Tuning a nanobody against a sigma-70 family sigma factor

An arginine flanked by aromatic side chains is the landmark of this site on a sigma-70 family RNA polymerase sigma factor. The binder was a nanobody, numbered here sequentially along its chain. All complexes were modeled, and the binding outcomes are predictions drawn from them, not measurements.

Target: MKVKEYLHQAYRLDKRIQSDIEEMECLREMAASVSSPSWDEKVQTSRSTDAKFVRCLERIMDLERKINAEVDNLVALKEQIRCVINEVEDTDERMVLRYRYVHNFTWEQIGDELNADRTTVYRWHNAALNHVTLPENPIKI

Starting nanobody: QVQLQESGGGLVQAGGSLRLSCAASGSDISSDDMGWYRQAPGKQREFVAISDDFDTDYAGSVKGRFTISRDNAKNTVYLQMNSLEPEDTAVYYCNVLSGGGAYWGQGTQVTVSA

The predicted pose of the binder on its target:
Amino acid sequence: MKVKEYLHQAYRLDKRIQSDIEEMECLREMAASVSSPSWDEKVQTSRSTDAKFVRCLERIMDLERKINAEVDNLVALKEQIRCVINEVEDTDERMVLRYRYVHNFTWEQIGDELNADRTTVYRWHNAALNHVTLPENPIKI
Amino acid sequence: QVQLQESGGGLVQAGGSLRLSCAASGSDISSDDMGWYRQAPGKQREFVAISDDFDTDYAGSVKGRFTISRDNAKNTVYLQMNSLEPEDTAVYYCNVLSGGGAYWGQGTQVTVSA
């Protein structure tokens, strides 16, 4: 496993978690719209509405369990990544790695935080990757 | 060790288009950051574009006119330059960041006449 592949795993898992949370929020809105009574409605179709509501709730519960497991994995991965980054001696290199792979900053945001142009940020990042040593048991998602 | 060869530069009139290519050899760069920089006479080298496995990034002065792309099967990165202006005149350099090494091509001259 290459150093960049290892470090990039946190970004990919973070994006997956964001997508799953967005799906869960969509399902909660659907469940709320099905369950919300209308003052103007005089008849409710309980059997069809109940079936759709139950399916939404089951999906929400499944997604919550999935998200919780993904978050636990992300916390463990980021902790290992932080330890790996802390072993890099140069402060600028550590900060570039931390902003990029722990905080998911864009290259522009990193340049702004470090008061450095893109060329300098990319140079630091490349040097940093050369100074990273993978842990003995790297987490693989 | 990666070796880079740029091509596609030349003389073009303002408003014209050019496509730069950068072929890499000596290593597979499909997972590496690949980019373009330029240096006009008497100026510092400046960032133009980069492609990595997360996103693409462009300098503000070229955004919307230039497009970076890559063909990993050919181990090649491209820069499509549209709506060229005289201030785009420079030597364009290909760059690859691979495992702690920064690799640069020799550059290709782009000249945009009024």

That arginine, target Arg100, initially formed salt bridges with Asp52 and Asp55 in the binder's CDR2. Binder Asp33 paired with target Lys4 and binder Asp57 with target Arg118, while CDR3 lay against target Asn126. Each step was made on, and compared with, the best design so far, called the reference.

Step 1. Asp33Glu + Asp52Gln, in CDR1 and CDR2, lowered predicted affinity. The aspartates had paired with target Lys4 and Arg100 respectively, and Asp52 had also hydrogen-bonded to target Trp107. The variant could not be placed reliably, so its contacts offered no explanation, and the starting design remained the reference.

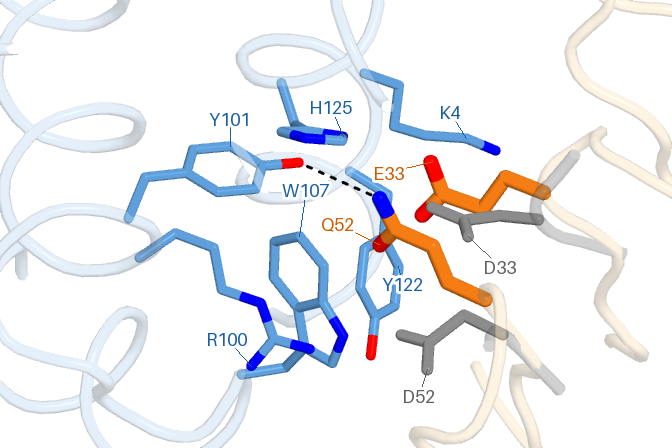
Asp33Glu and Asp52Gln near target Lys4, Arg100 and Trp107, with old side chains gray, new ones orange and target residues blue. Here and below, any dashes link polar atoms that lie close in one sampled model; a bond that most other predictions lack is treated as absent in the text.

Step 2. Asp33Asn alone left predicted affinity about the same and was not kept. The salt bridge to target Lys4 became a hydrogen bond, and the backbone of binder Ser31 also bonded to that lysine, while binder Asp53 lost its hydrogen bond to target His8. A charge at position 33 seemed dispensable.

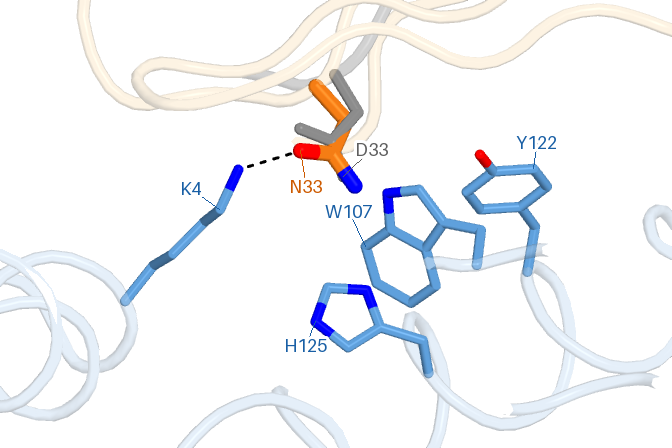
Asp33Asn with target Lys4, Trp107, Tyr122 and His125.

Step 3. With Phe54Gln + Ala102Asp, predicted affinity increased, giving a new reference. In CDR2, Phe54 had rested against target His8, Tyr11, Arg100 and Tyr101. Glutamine still lay against Tyr11 and Arg100 but also hydrogen-bonded to His8 and the backbone of target Asn104 and Phe105, which a phenyl ring cannot do. Binder Asp32, Asp52 and Asp53 gained salt bridges to target Lys2, Lys4 and Arg12 respectively. Asp102 in CDR3 made no lasting contact, but its added charge may have helped, so the credit stayed shared.

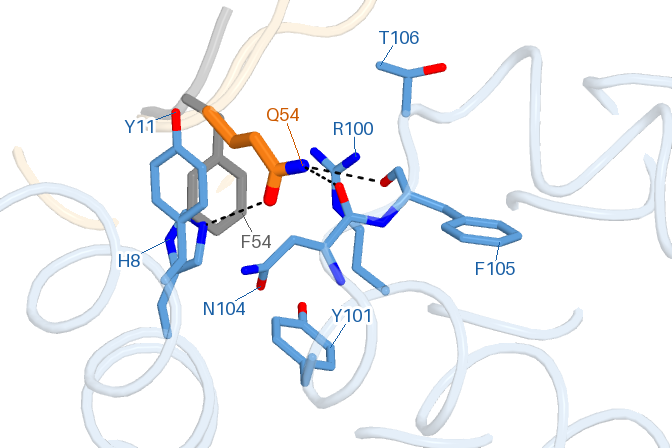
Phe54Gln among target His8, Tyr11, Arg100, Asn104 and Phe105.

Step 4. The CDR2 pair Asp55Arg + Tyr58Leu ranked worse and was dropped. Asp55 had paired with target Arg100 and hydrogen-bonded to target Trp107, whereas arginine put a positive charge beside Arg100. The binder shifted, losing its salt bridges to target Lys2, Lys4 and Arg12. Repulsion was the likely cause, since position 58 only grazed target Arg118 in either form.

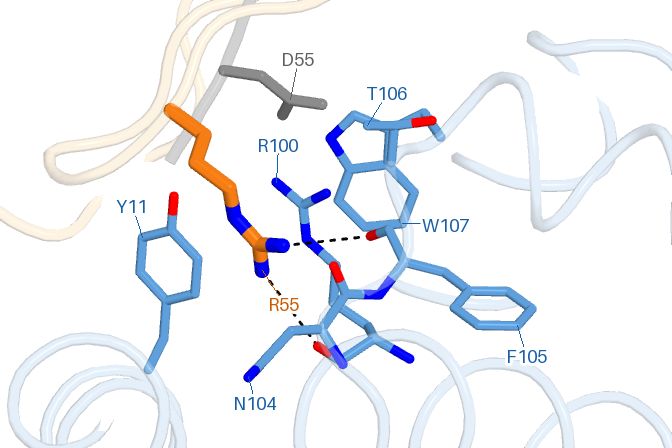
Asp55Arg beside target Tyr11, Arg100, Asn104 and Trp107.

Step 5. Ser31Glu + Ile50Thr + Asp52Gly was predicted to bind worse and was discarded. Ser31 in CDR1 had brushed target Lys4 and Glu5, Ile50 in CDR2 had leaned on target Tyr122, and Asp52 had bridged target Lys4 and Arg100. No trustworthy binding mode emerged, leaving the cause open.

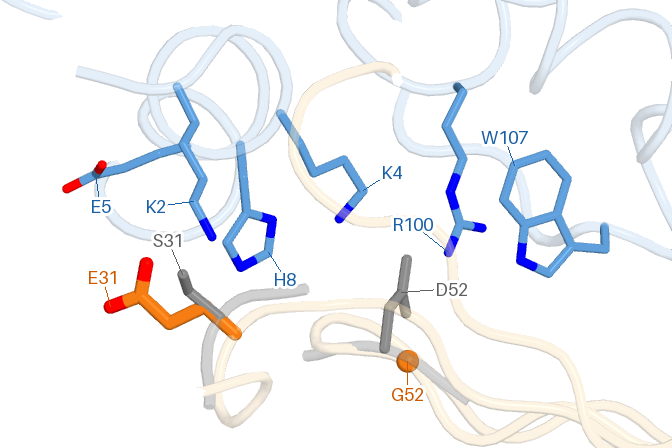
Ser31Glu and Asp52Gly near target Lys4, Glu5 and Arg100.

Step 6. For Asp55Glu the predicted effect was positive, and it was carried forward. Glutamate kept the salt bridge to target Arg100, the contact with Thr106 and the hydrogen bond to the Trp107 backbone. It gave up the bond to the Trp107 side chain but now lay against both Arg100 and Trp107. The extra methylene probably improved the fit while preserving the charge.

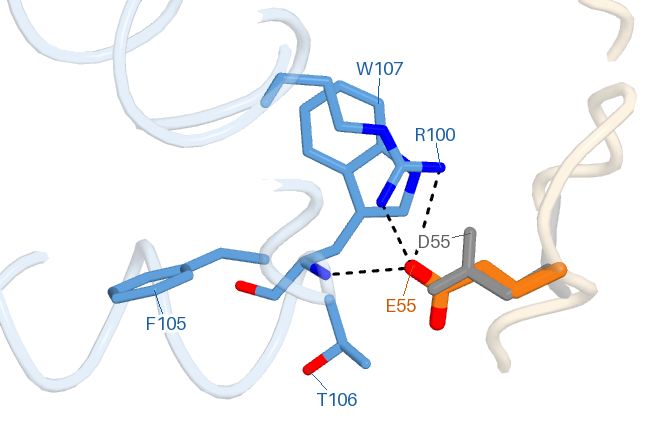
Asp55Glu with target Arg100, Phe105, Thr106 and Trp107.

Step 7. Asp33Asn + Ser98Trp decreased predicted affinity, so the reference stood. Asn33 again traded the salt bridge with target Lys4 for a hydrogen bond. In CDR3, Ser98 had grazed target Lys2, but tryptophan found no steady partner, and the binder's salt bridges to target Lys2 and Arg12 disappeared. Since Asp33Asn had been harmless earlier, the bulky tryptophan was the stronger suspect.

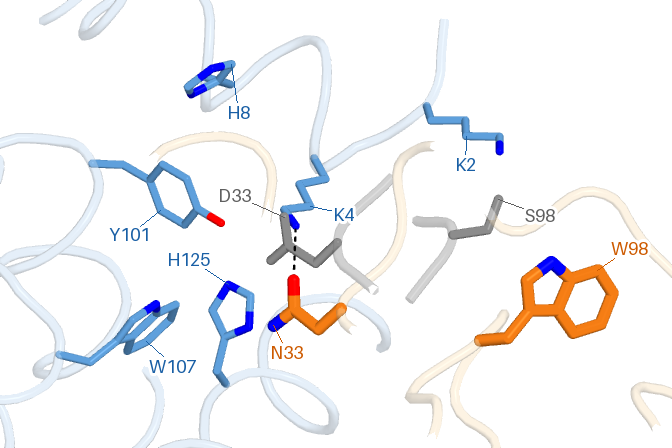
Asp33Asn and Ser98Trp near target Lys2, Lys4 and His125.

Step 8. Ser27Gly + Asp52Leu + Asp102Ser ranked about level with the reference and was not adopted. Leu52 exchanged the salt bridge with target Arg100 for packing against target Trp107 and Tyr122. Gly27 in CDR1 and Ser102 lost touch with target Lys2 and Asn126, and the binder moved, breaking its salt bridges to target Lys2 and Arg12. Hydrophobic contact may have compensated, so an acid at 52 did not appear essential.

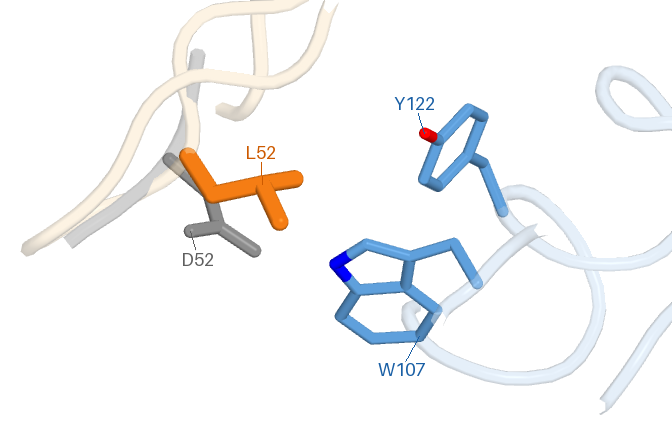
Asp52Leu with target Trp107 and Tyr122, the old binder laid onto the new pose.

Step 9. Predicted affinity was lower with Asn95Tyr + Ser98Trp, both in CDR3, and neither was kept. Each turned a glancing contact into a closer one: Tyr95 hydrogen-bonded to target Asn126, and Trp98 lay against target Lys2. However, binder Gln54 lost its bond to the target Phe105 backbone, and binder Leu97 left Asn126. The large rings may have disturbed the seating of the loops.

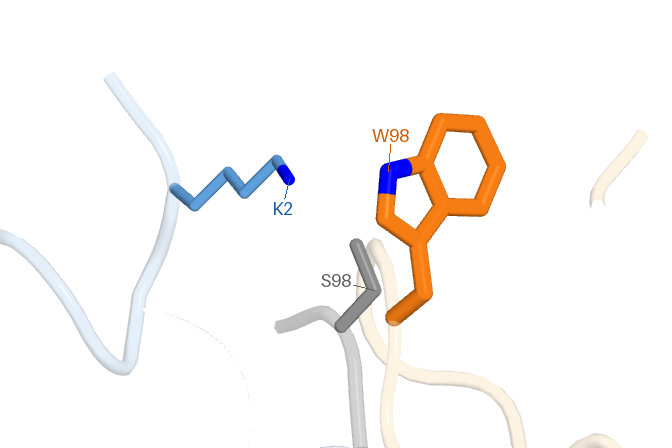
Ser98Trp beside target Lys2.

Step 10. Glu55Gln + Asp102Asn had a negative predicted effect and was set aside. Gln55 could hydrogen-bond to target Arg100 and Trp107 but could not form the salt bridge, and Asn102 loosened the contact with target Asn126. Binder Gln54 also lost its bonds to the backbone of target Asn104 and Phe105. The amides closely matched the acids in size, which pointed to lost charge, plausibly at 55.

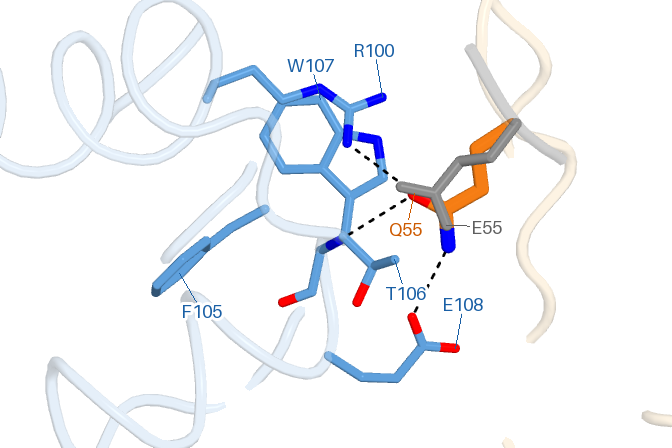
Glu55Gln with target Arg100, Thr106 and Trp107.

Step 11. Asp33Asn + Asp53Glu + Leu97Ala was predicted to bind better and became the reference. Asn33 stayed against target Lys4 and hydrogen-bonded to target His125. In CDR2, the longer Glu53 kept the salt bridge to target Arg12 and now packed along it too. In CDR3, Ala97 retained contact with target Asn126 but gave up Leu129, while neighboring binder Asn95 and Ser98 drew closer to target Asn126 and Lys2. A smaller residue may have let the loop settle, although no change was isolated.

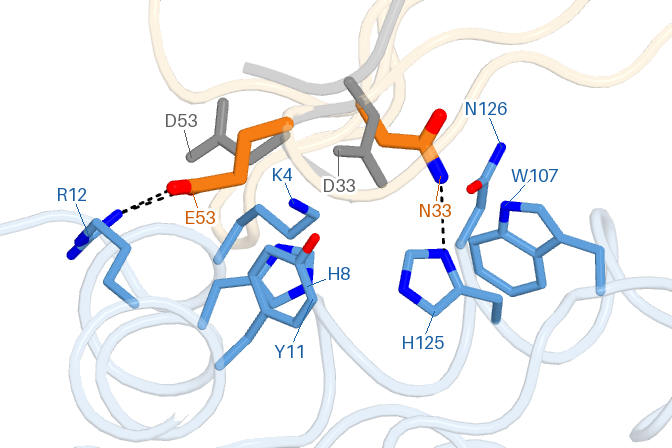
Asp33Asn and Asp53Glu with target Lys4, His8, Arg12 and His125.

Step 12. With Asp57Leu, predicted affinity decreased sharply, and the aspartate stayed. This CDR2 residue had formed a salt bridge with target Arg118 and a hydrogen bond with target Tyr122. Leucine could only lie against target Trp107 and Arg118, and the binder's framework Phe47 lost contact with Arg118 and Tyr122. The carboxylate apparently anchored this side of the interface.

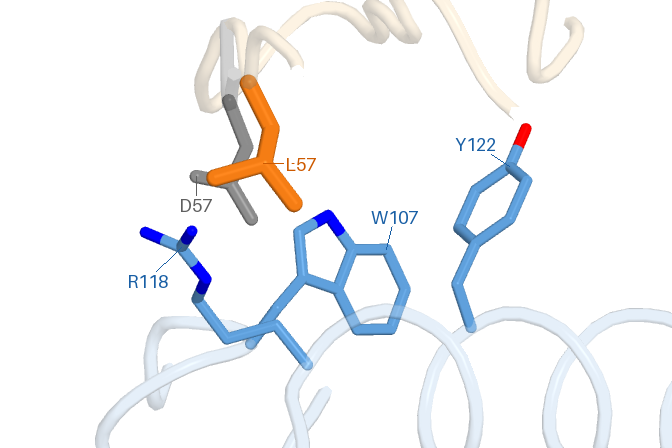
Asp57Leu with target Trp107, Arg118 and Tyr122.

Step 13. The CDR3 pair Ser98Gly + Gly100Ser ranked better, and both changes were carried forward. Gly98 lost the contact with target Lys2 but preserved the backbone-to-backbone hydrogen bonds with target Val3 and Lys4. Binder Ser100 merely brushed target Asn130, to which the glycine backbone had bonded. The contacts did not explain the gain, though glycine's flexibility might have eased the backbone pairing.

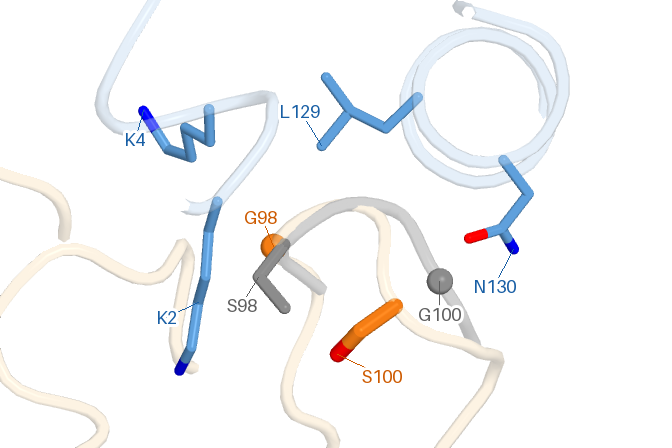
Ser98Gly and Gly100Ser near target Lys2, Lys4, Leu129 and Asn130.

Step 14. Predicted affinity was far lower for Ile50Met + Glu55Leu + Asn95Tyr, leaving the reference in place. Met50 lay on target Tyr122 as isoleucine had, and Tyr95 again hydrogen-bonded to target Asn126. Leu55 touched target Tyr11 and Arg100 but forfeited the salt bridge and the bond to the target Trp107 backbone. That loss was the likeliest cause, though the other changes may have contributed.

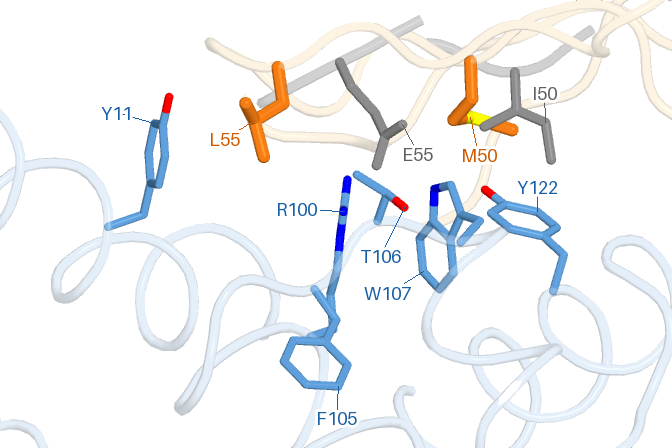
Ile50Met and Glu55Leu near target Tyr11, Arg100, Trp107 and Tyr122.

Step 15. Reverting with Ser100Gly made little difference to predicted affinity, and serine was retained. The backbone hydrogen bond to target Asn130 returned without evident benefit. With either residue acceptable here, the gain in step 13 most likely came from Ser98Gly.

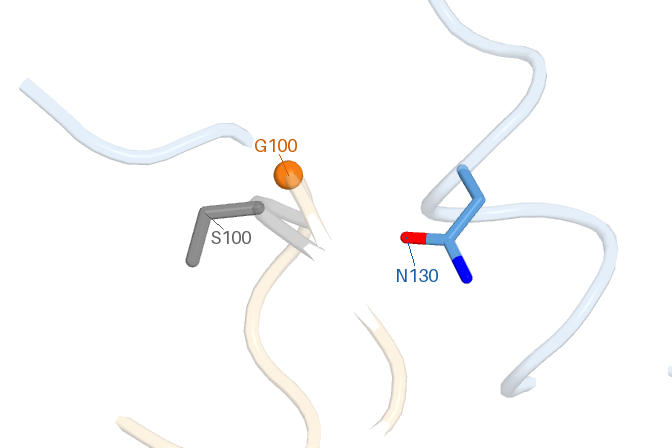
Ser100Gly beside target Asn130.

Step 16. Gln54Ser + Glu55Tyr ranked much worse and was dropped. It replaced both the glutamine that bonded to target His8, Asn104 and Phe105 and the glutamate that paired with target Arg100. The modeled placement was too uncertain to read, but serine plausibly lacked the reach and tyrosine the charge.

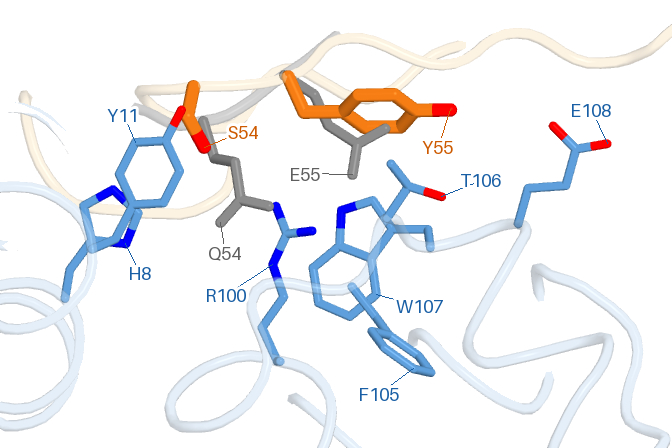
Gln54Ser and Glu55Tyr near target His8, Arg100, Phe105 and Trp107.

The best design overall came from step 13. It ranked far better than the start, had a confidently modeled interface, and carried Asp33Asn + Asp53Glu + Phe54Gln + Asp55Glu + Leu97Ala + Ser98Gly + Gly100Ser + Ala102Asp.

Final nanobody: QVQLQESGGGLVQAGGSLRLSCAASGSDISSDNMGWYRQAPGKQREFVAISDEQETDYAGSVKGRFTISRDNAKNTVYLQMNSLEPEDTAVYYCNVAGGSGDYWGQGTQVTVSA

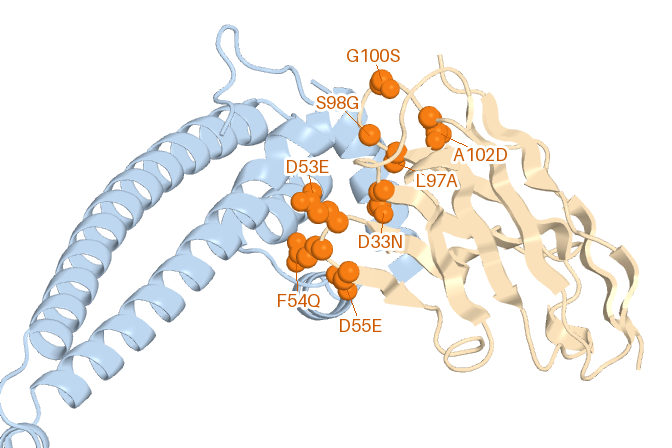
The whole final complex, target pale blue and binder pale orange, with side chains that differ from the start as orange spheres.

Against this basic site, the predictions favored an acidic CDR2. The clearest preferences were glutamate at binder position 55, facing target Arg100 and Trp107, and aspartate at 57, facing target Arg118 and Tyr122. With less certainty, they favored glutamine at 54 for target His8 and the nearby loop backbone, and glutamate at 53 for target Arg12. Binder Phe47 and Ile50 supplied hydrophobic contact with target Tyr122. In CDR3, small residues fared well, especially glycine at 98, pairing with the backbone of target Val3 and Lys4. Binder positions 33, 52 and 100 allowed some latitude. The things to avoid were a positive or uncharged residue at 55, a hydrophobic replacement at 57 and, judging only from combined changes, large aromatics at 95 or 98.